# Substitutions in a nanobody designed against a Sua5 family protein

The starting design is a 123-residue nanobody (VHH), modelled against adjoining strands and a helix of a Sua5/YciO/YrdC/YwlC family protein from Campylobacterota. All structures and outcomes here are predictions, with no affinity measurements behind them.

Target sequence: MVRYSQKHCKIILHNKELVFLTPTDTTVGFVSQSALRLTQIKQRPPHKHFIKALPSLSVLQSFVRVPQKHKNRIRRAKRSTFVFPNGYSYRIIREKQHLSLIQKLGWAYTTSANLSGESFDELFAKDAADIIIKYPSRQIYKSASSIFKLNKIKLLRVR

Starting design: DVQLVESGGGLVQPGGSLRLSCAASGFTVNSYAMGWFRQAPGKEREFIGGITAPDGMEYYAVSVKGRFTISRDNSKNTLYLQMNSLRPEDTAVYYCAAINTNGFISEENAEYWGQGTLVTVSS

Numbering runs sequentially along each chain and follows no antibody scheme. The binder lies alongside a target strand, where its E58, Y60 and V62 form backbone hydrogen bonds with target K134, I132 and D130, respectively. Around this pairing, binder F47 and Y59 cover target I131, and binder K65 forms a salt bridge with target D127. CDR2 and CDR3 reach the helix: binder D55 hydrogen-bonds to target S100, and the backbone of binder T101 to target K104. Each design below is made from the best design so far and compared with it.

## F104->H

Binder F104, in CDR3, rests against target N15, F20 and L105. With histidine in its place, the design ranks far lower than the start, and no reliable pose emerges. Histidine keeps a flat ring but is smaller and more polar, so it probably makes a poor partner for the target's phenylalanine and leucine.

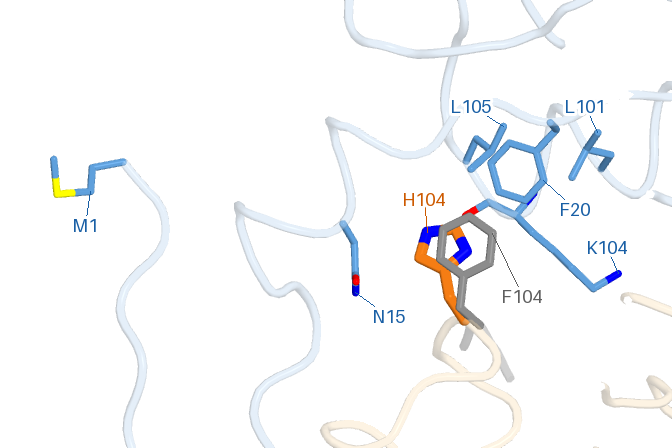
F104->H near target N15, F20 and L105, with the old side chain in gray, the new one in orange and target residues in blue. Only one of the repeated predictions is pictured each time, with dashes for its possible hydrogen bonds; the text counts only contacts that most of the models share.

## E108->S

Serine replaces binder E108, a CDR3 residue that only grazes target Y4. The design ranks about level with the start, which is retained. S108 brushes target I11 instead, and this exchange of marginal contacts suggests that the glutamate's charge contributes little.

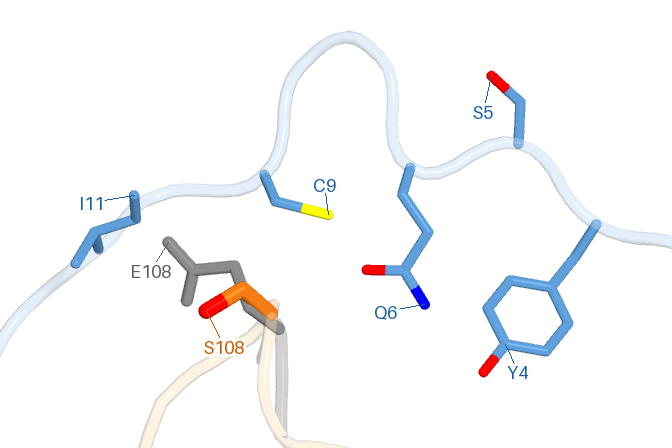
E108->S, with target Y4, C9 and I11.

## T52->F

Binder T52, in CDR2, has no stable contact with the target and here becomes phenylalanine. This design outperforms the start in silico by a wide margin, and F52 is carried forward.

The ring lies against target K104 and the pose shifts. Binder D55 gains a salt bridge with that lysine, while binder M57 leaves target Q97 for L101 and K104. Binder Y59 loses target I133, and binder F104 loses target N15. Lysine offers both a hydrocarbon stem and a charged tip, and the gain plausibly comes from engaging the stem with a ring and the tip with a carboxylate.

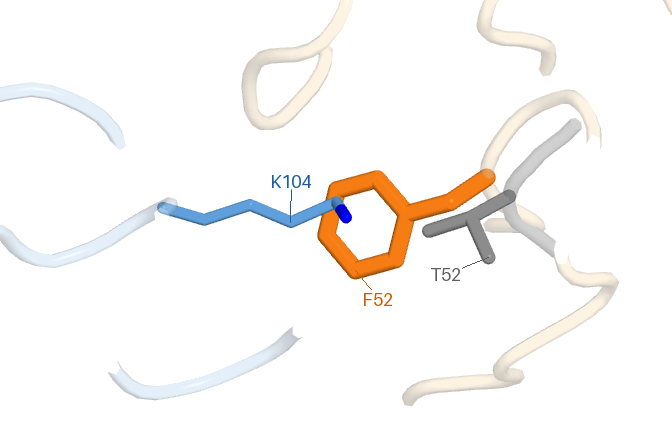
T52->F beside target K104.

## F52->M and E58->R

Methionine replaces binder F52, which lies on target K104, and arginine replaces binder E58, which leans on target K134 and pairs with its backbone. The design ranks far lower than the best design so far and cannot be placed with confidence. A flexible methionine may cover its lysine less well than a ring, and arginine may be repelled by target K134, but the two effects cannot be separated.

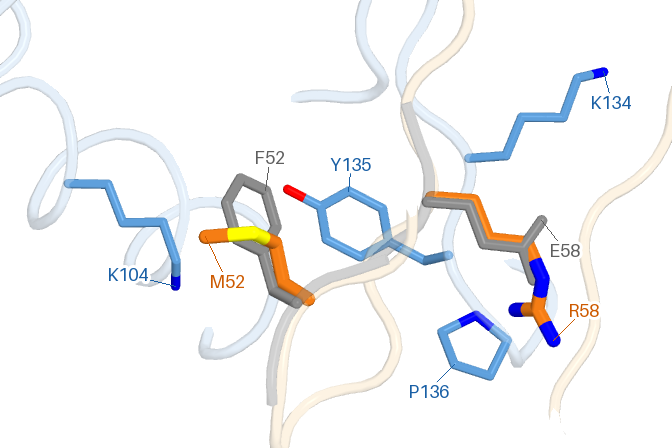
F52->M and E58->R, with target K104, K134, Y135 and P136.

## N109->S

In CDR3, binder N109 makes no lasting target contact and is shortened to serine. The ranking is essentially unchanged, so N109 stays. S109 lightly touches target L13, and binder V62 gains contact with target A129, but neither addition appears to matter much.

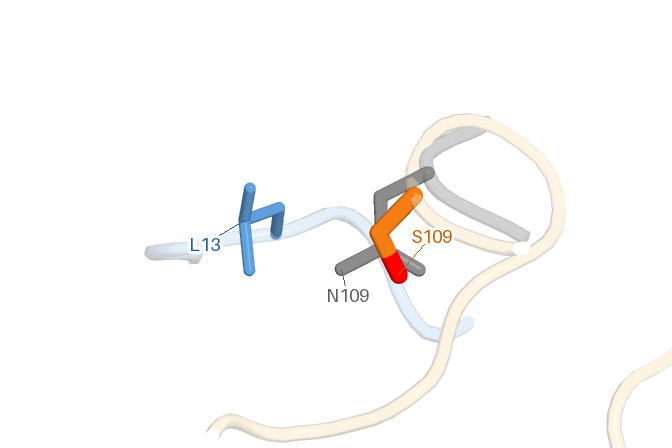
N109->S near target L13.

## M57->I and N102->W

Binder M57, which spans target L101, K104, I133 and Y135, becomes isoleucine, while binder N102, which just reaches target K104, becomes tryptophan. The pair ranks higher, and both substitutions join F52 in the best design so far.

I57 keeps only the contact with target Y135, and W102 still merely grazes target K104, so added packing does not explain the gain. A branched, less flexible isoleucine might steady the binder strand next to the backbone pairing, although neither substitution can be credited alone.

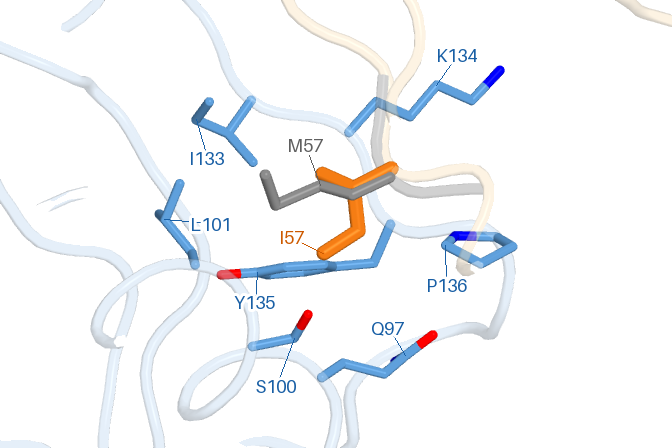
M57->I among target L101, I133 and Y135.

## F104->Y and S106->L

This design adds a hydroxyl to binder F104, now nestled against target L13, F20 and L105, and puts leucine at binder S106, which has no regular partner. It underperforms heavily in silico.

In the altered pose, Y104 retains only target L13, and L106 skims target H14. The hydroxyl may be hard to accommodate against target F20 and L105, which would agree with the histidine result, but the leucine may also contribute.

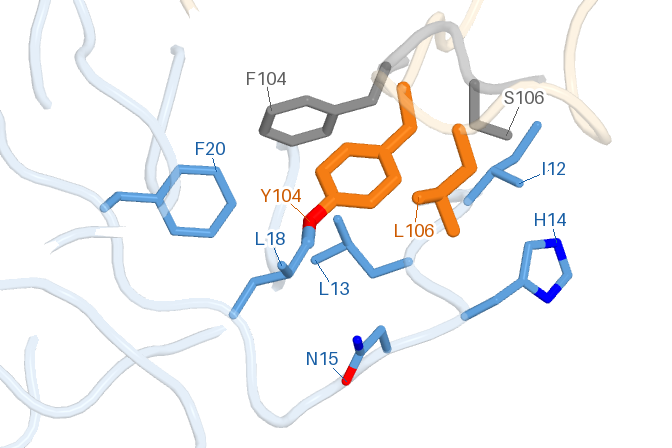
F104->Y and S106->L near target L13, H14 and F20, with the old binder superimposed on the new pose.

## I57->V and S106->K

Binder I57, in contact with target Y135, is trimmed to valine, and the unengaged binder S106 becomes lysine. The result ranks far lower, with no dependable arrangement of the two chains. Valine may be too short to meet the tyrosine well, or CDR3 may not tolerate a long, charged side chain here; either remains possible.

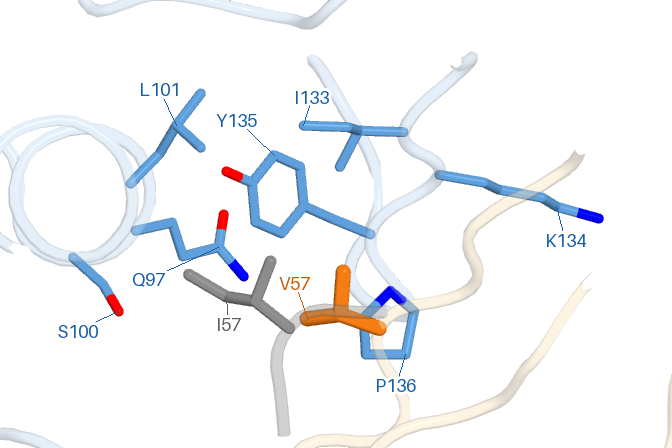
I57->V, with target L101, I133 and Y135.

## E58->Y

Tyrosine is substituted for binder E58, the backbone partner and side-chain neighbour of target K134. In silico, the design underperforms severely, and its pose is uncertain. Although tyrosine could in principle make the same backbone bond, it cannot offer the lysine a negative charge. The earlier arginine also removes that charge, so a preference for an acidic side chain is a reasonable inference, as is an intolerance of bulk.

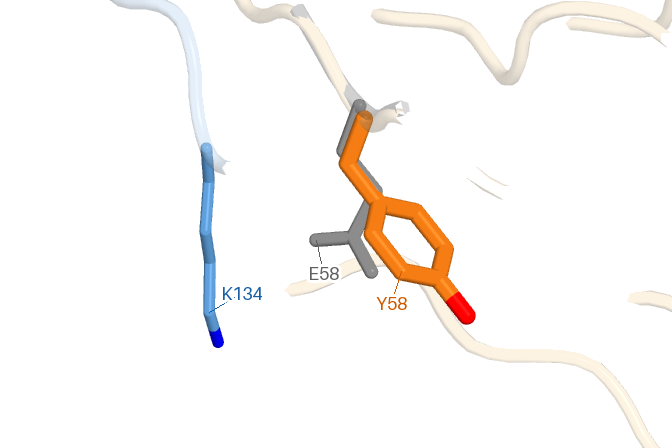
E58->Y beside target K134, with the variant superimposed on the earlier design's pose.

## Y59->R

Binder Y59 covers target I131 and is changed to arginine. The design ranks far below the best design so far and yields no trustworthy pose. An aromatic face suits the hydrocarbon side chain of isoleucine, whereas arginine probably brings a strongly hydrated charge onto a nonpolar patch.

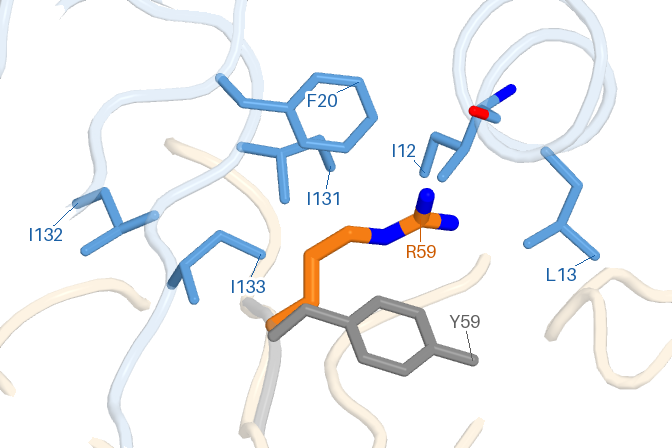
Y59->R, with target F20, I131 and I133.

## I57->L

Binder I57, resting on target Y135, is exchanged for its isomer leucine. The design ranks far lower. L57 nevertheless touches target L101 and I133 as well as Y135, so the contacts do not account for the loss. Isoleucine branches closer to the backbone than leucine or methionine and may better support an extended strand. Valine shares that branching, but its accompanying substitution prevents a clean test of the idea.

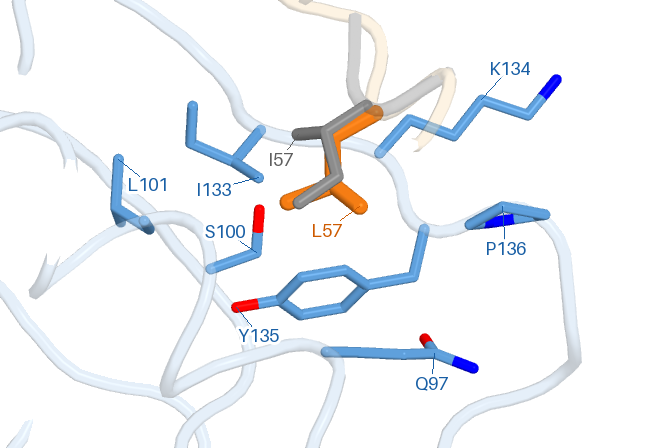
I57->L among target L101, I133 and Y135.

## P54->Y

Tyrosine replaces binder P54, a CDR2 residue without a persistent target contact. This design outperforms its parent in silico and becomes the best design so far. Y54 has no persistent contact either, leaving the gain without a direct explanation. Removing proline's backbone restriction may help the loop position its neighbours F52 and D55.

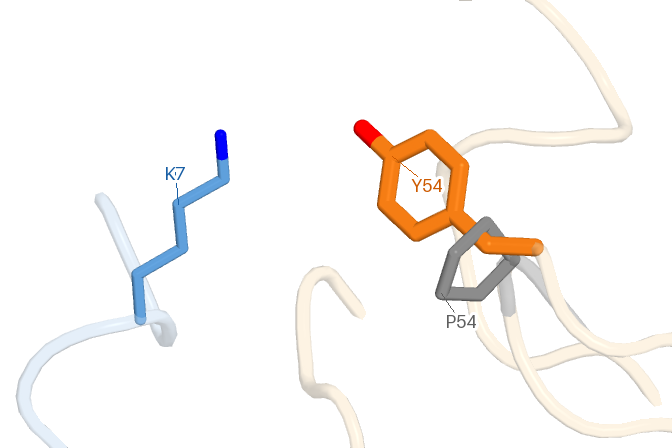
P54->Y and target K7, with the old binder overlaid on the new pose.

## Y32->R and G56->H

Binder Y32, in CDR1, does not engage the target, and binder G56, in CDR2, barely reaches target P136. Changing them to arginine and histidine, respectively, gives a design that ranks far lower.

R32 remains unengaged, while H56 presses against target P136, the binder moves, and its F52 loses a contact it had by now made with target L101. The histidine may push CDR2 out of position, although an effect of the arginine cannot be excluded.

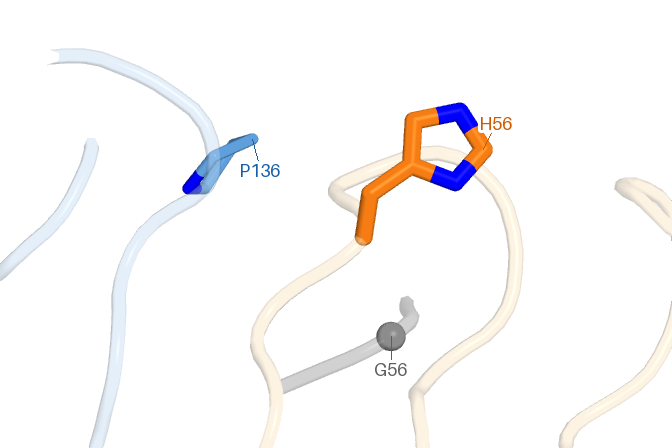
G56->H beside target P136.

## G56->I

Here binder G56, at the edge of target P136, is the only residue changed. With isoleucine there, the design greatly underperforms in silico and has no well-defined pose. Together with the histidine design, this suggests that the loop needs either glycine's small size or its access to backbone angles that other residues disfavor.

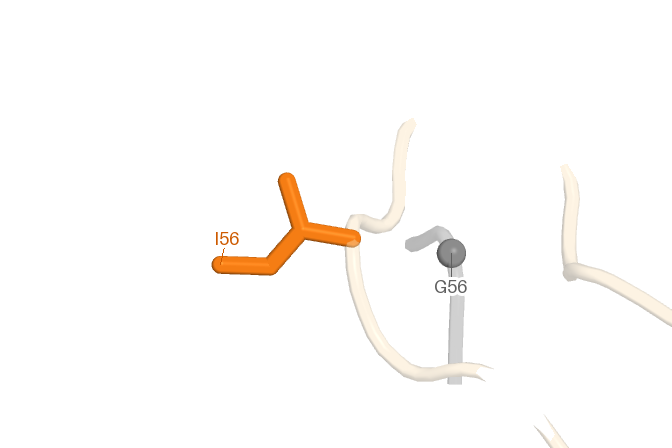
G56->I, with no target residue near enough to be drawn.

## Y54->F and F104->N

Binder Y54, which has no steady partner, loses its hydroxyl, and binder F104, seated on target F20 and L105, becomes asparagine. The combination ranks far lower.

N104 lies against target L13 and hydrogen-bonds to its backbone, but the former hydrophobic contacts disappear. As the pose changes, binder F52 loses target L101 and binder Y59 loses target I131. Given the other variants at binder position 104, asparagine is the likelier cause, though it is not tested alone. A new hydrogen bond apparently does not repay the lost packing.

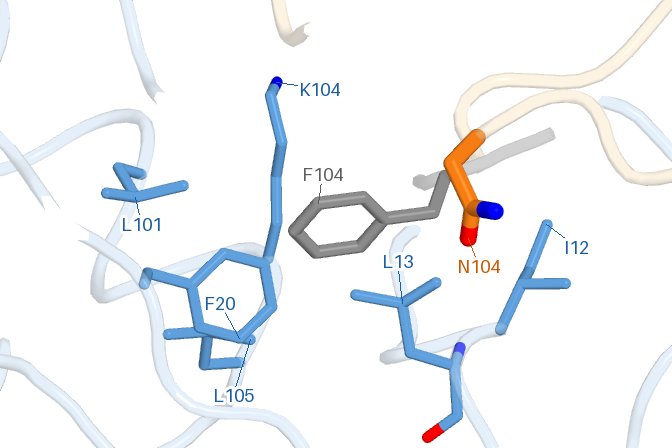
F104->N, with target L13, F20 and L105.

## E108->S in the current background

Serine again replaces binder E108, which now has no consistent target contact. The design ranks about the same as its parent, and E108 is kept. S108 only brushes target H14, supporting the view that this position is peripheral.

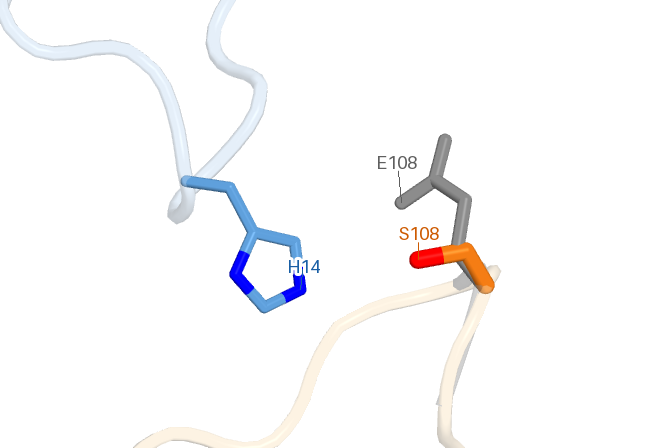
E108->S near target H14, with the old binder overlaid on the new pose.

## S106->T

Binder S106, still without a stable partner, gains a methyl group as threonine. The design ranks on a par with the best design so far, and serine is retained. T106 makes glancing contact with target H14. A small polar replacement thus seems tolerated, which does not settle whether leucine or lysine alone would be.

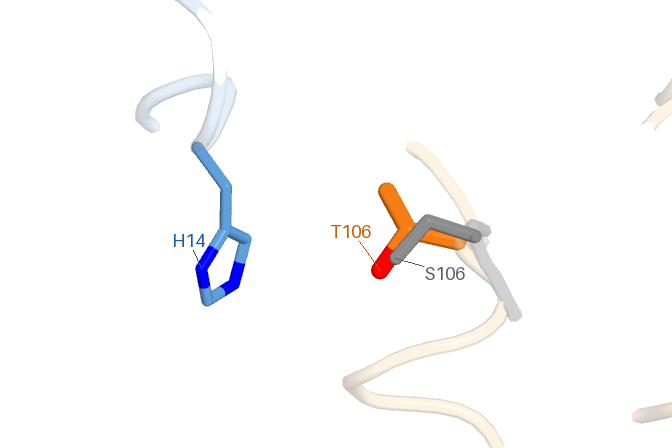
S106->T beside target H14.

## The design with T52->F, P54->Y, M57->I and N102->W

The best design overall carries these four substitutions. It ranks far higher than the start, and its interface is predicted with confidence.

Final design: DVQLVESGGGLVQPGGSLRLSCAASGFTVNSYAMGWFRQAPGKEREFIGGIFAYDGIEYYAVSVKGRFTISRDNSKNTLYLQMNSLRPEDTAVYYCAAINTWGFISEENAEYWGQGTLVTVSS

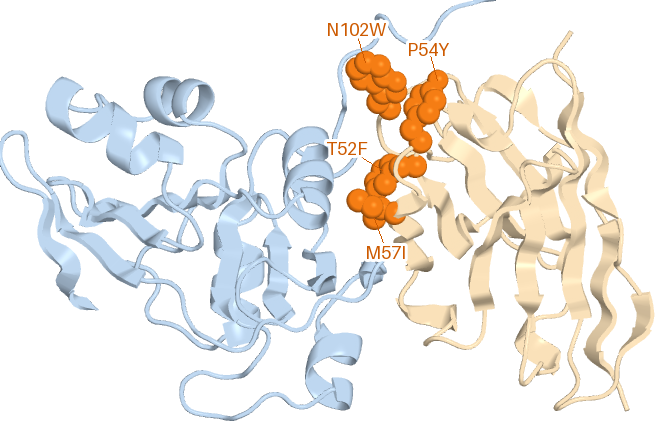
The whole final complex, with the target in pale blue, the binder in pale orange and the side chains that differ from the start as orange spheres.

The predictions favor a binder that pairs its backbone with target D130, I132 and K134 through V62, Y60 and E58, and covers target I131 with the aromatic F47 and Y59. Along this binder strand, they prefer glutamate at position 58, beside target K134, and isoleucine at position 57, against target Y135. At the target helix, they favor binder F52 against L101 and K104, with binder D55 supplying a hydrogen bond to target S100 and a salt bridge to target K104. In CDR3, binder position 104 is best served by phenylalanine, whose nonpolar ring meets target F20 and L105.

Within the CDR2 loop, the predictions favor glycine at 56 and tyrosine over proline at 54, probably for conformational reasons. The separate value of binder W102 is unknown, and the small polar substitutions at binder positions 106, 108 and 109 make little difference. For predicted binding, the binder changes to avoid are more polar residues at 104, arginine at 59, bulky replacements for the acid at 58, leucine at 57 and large side chains at 56, even where they create new contacts.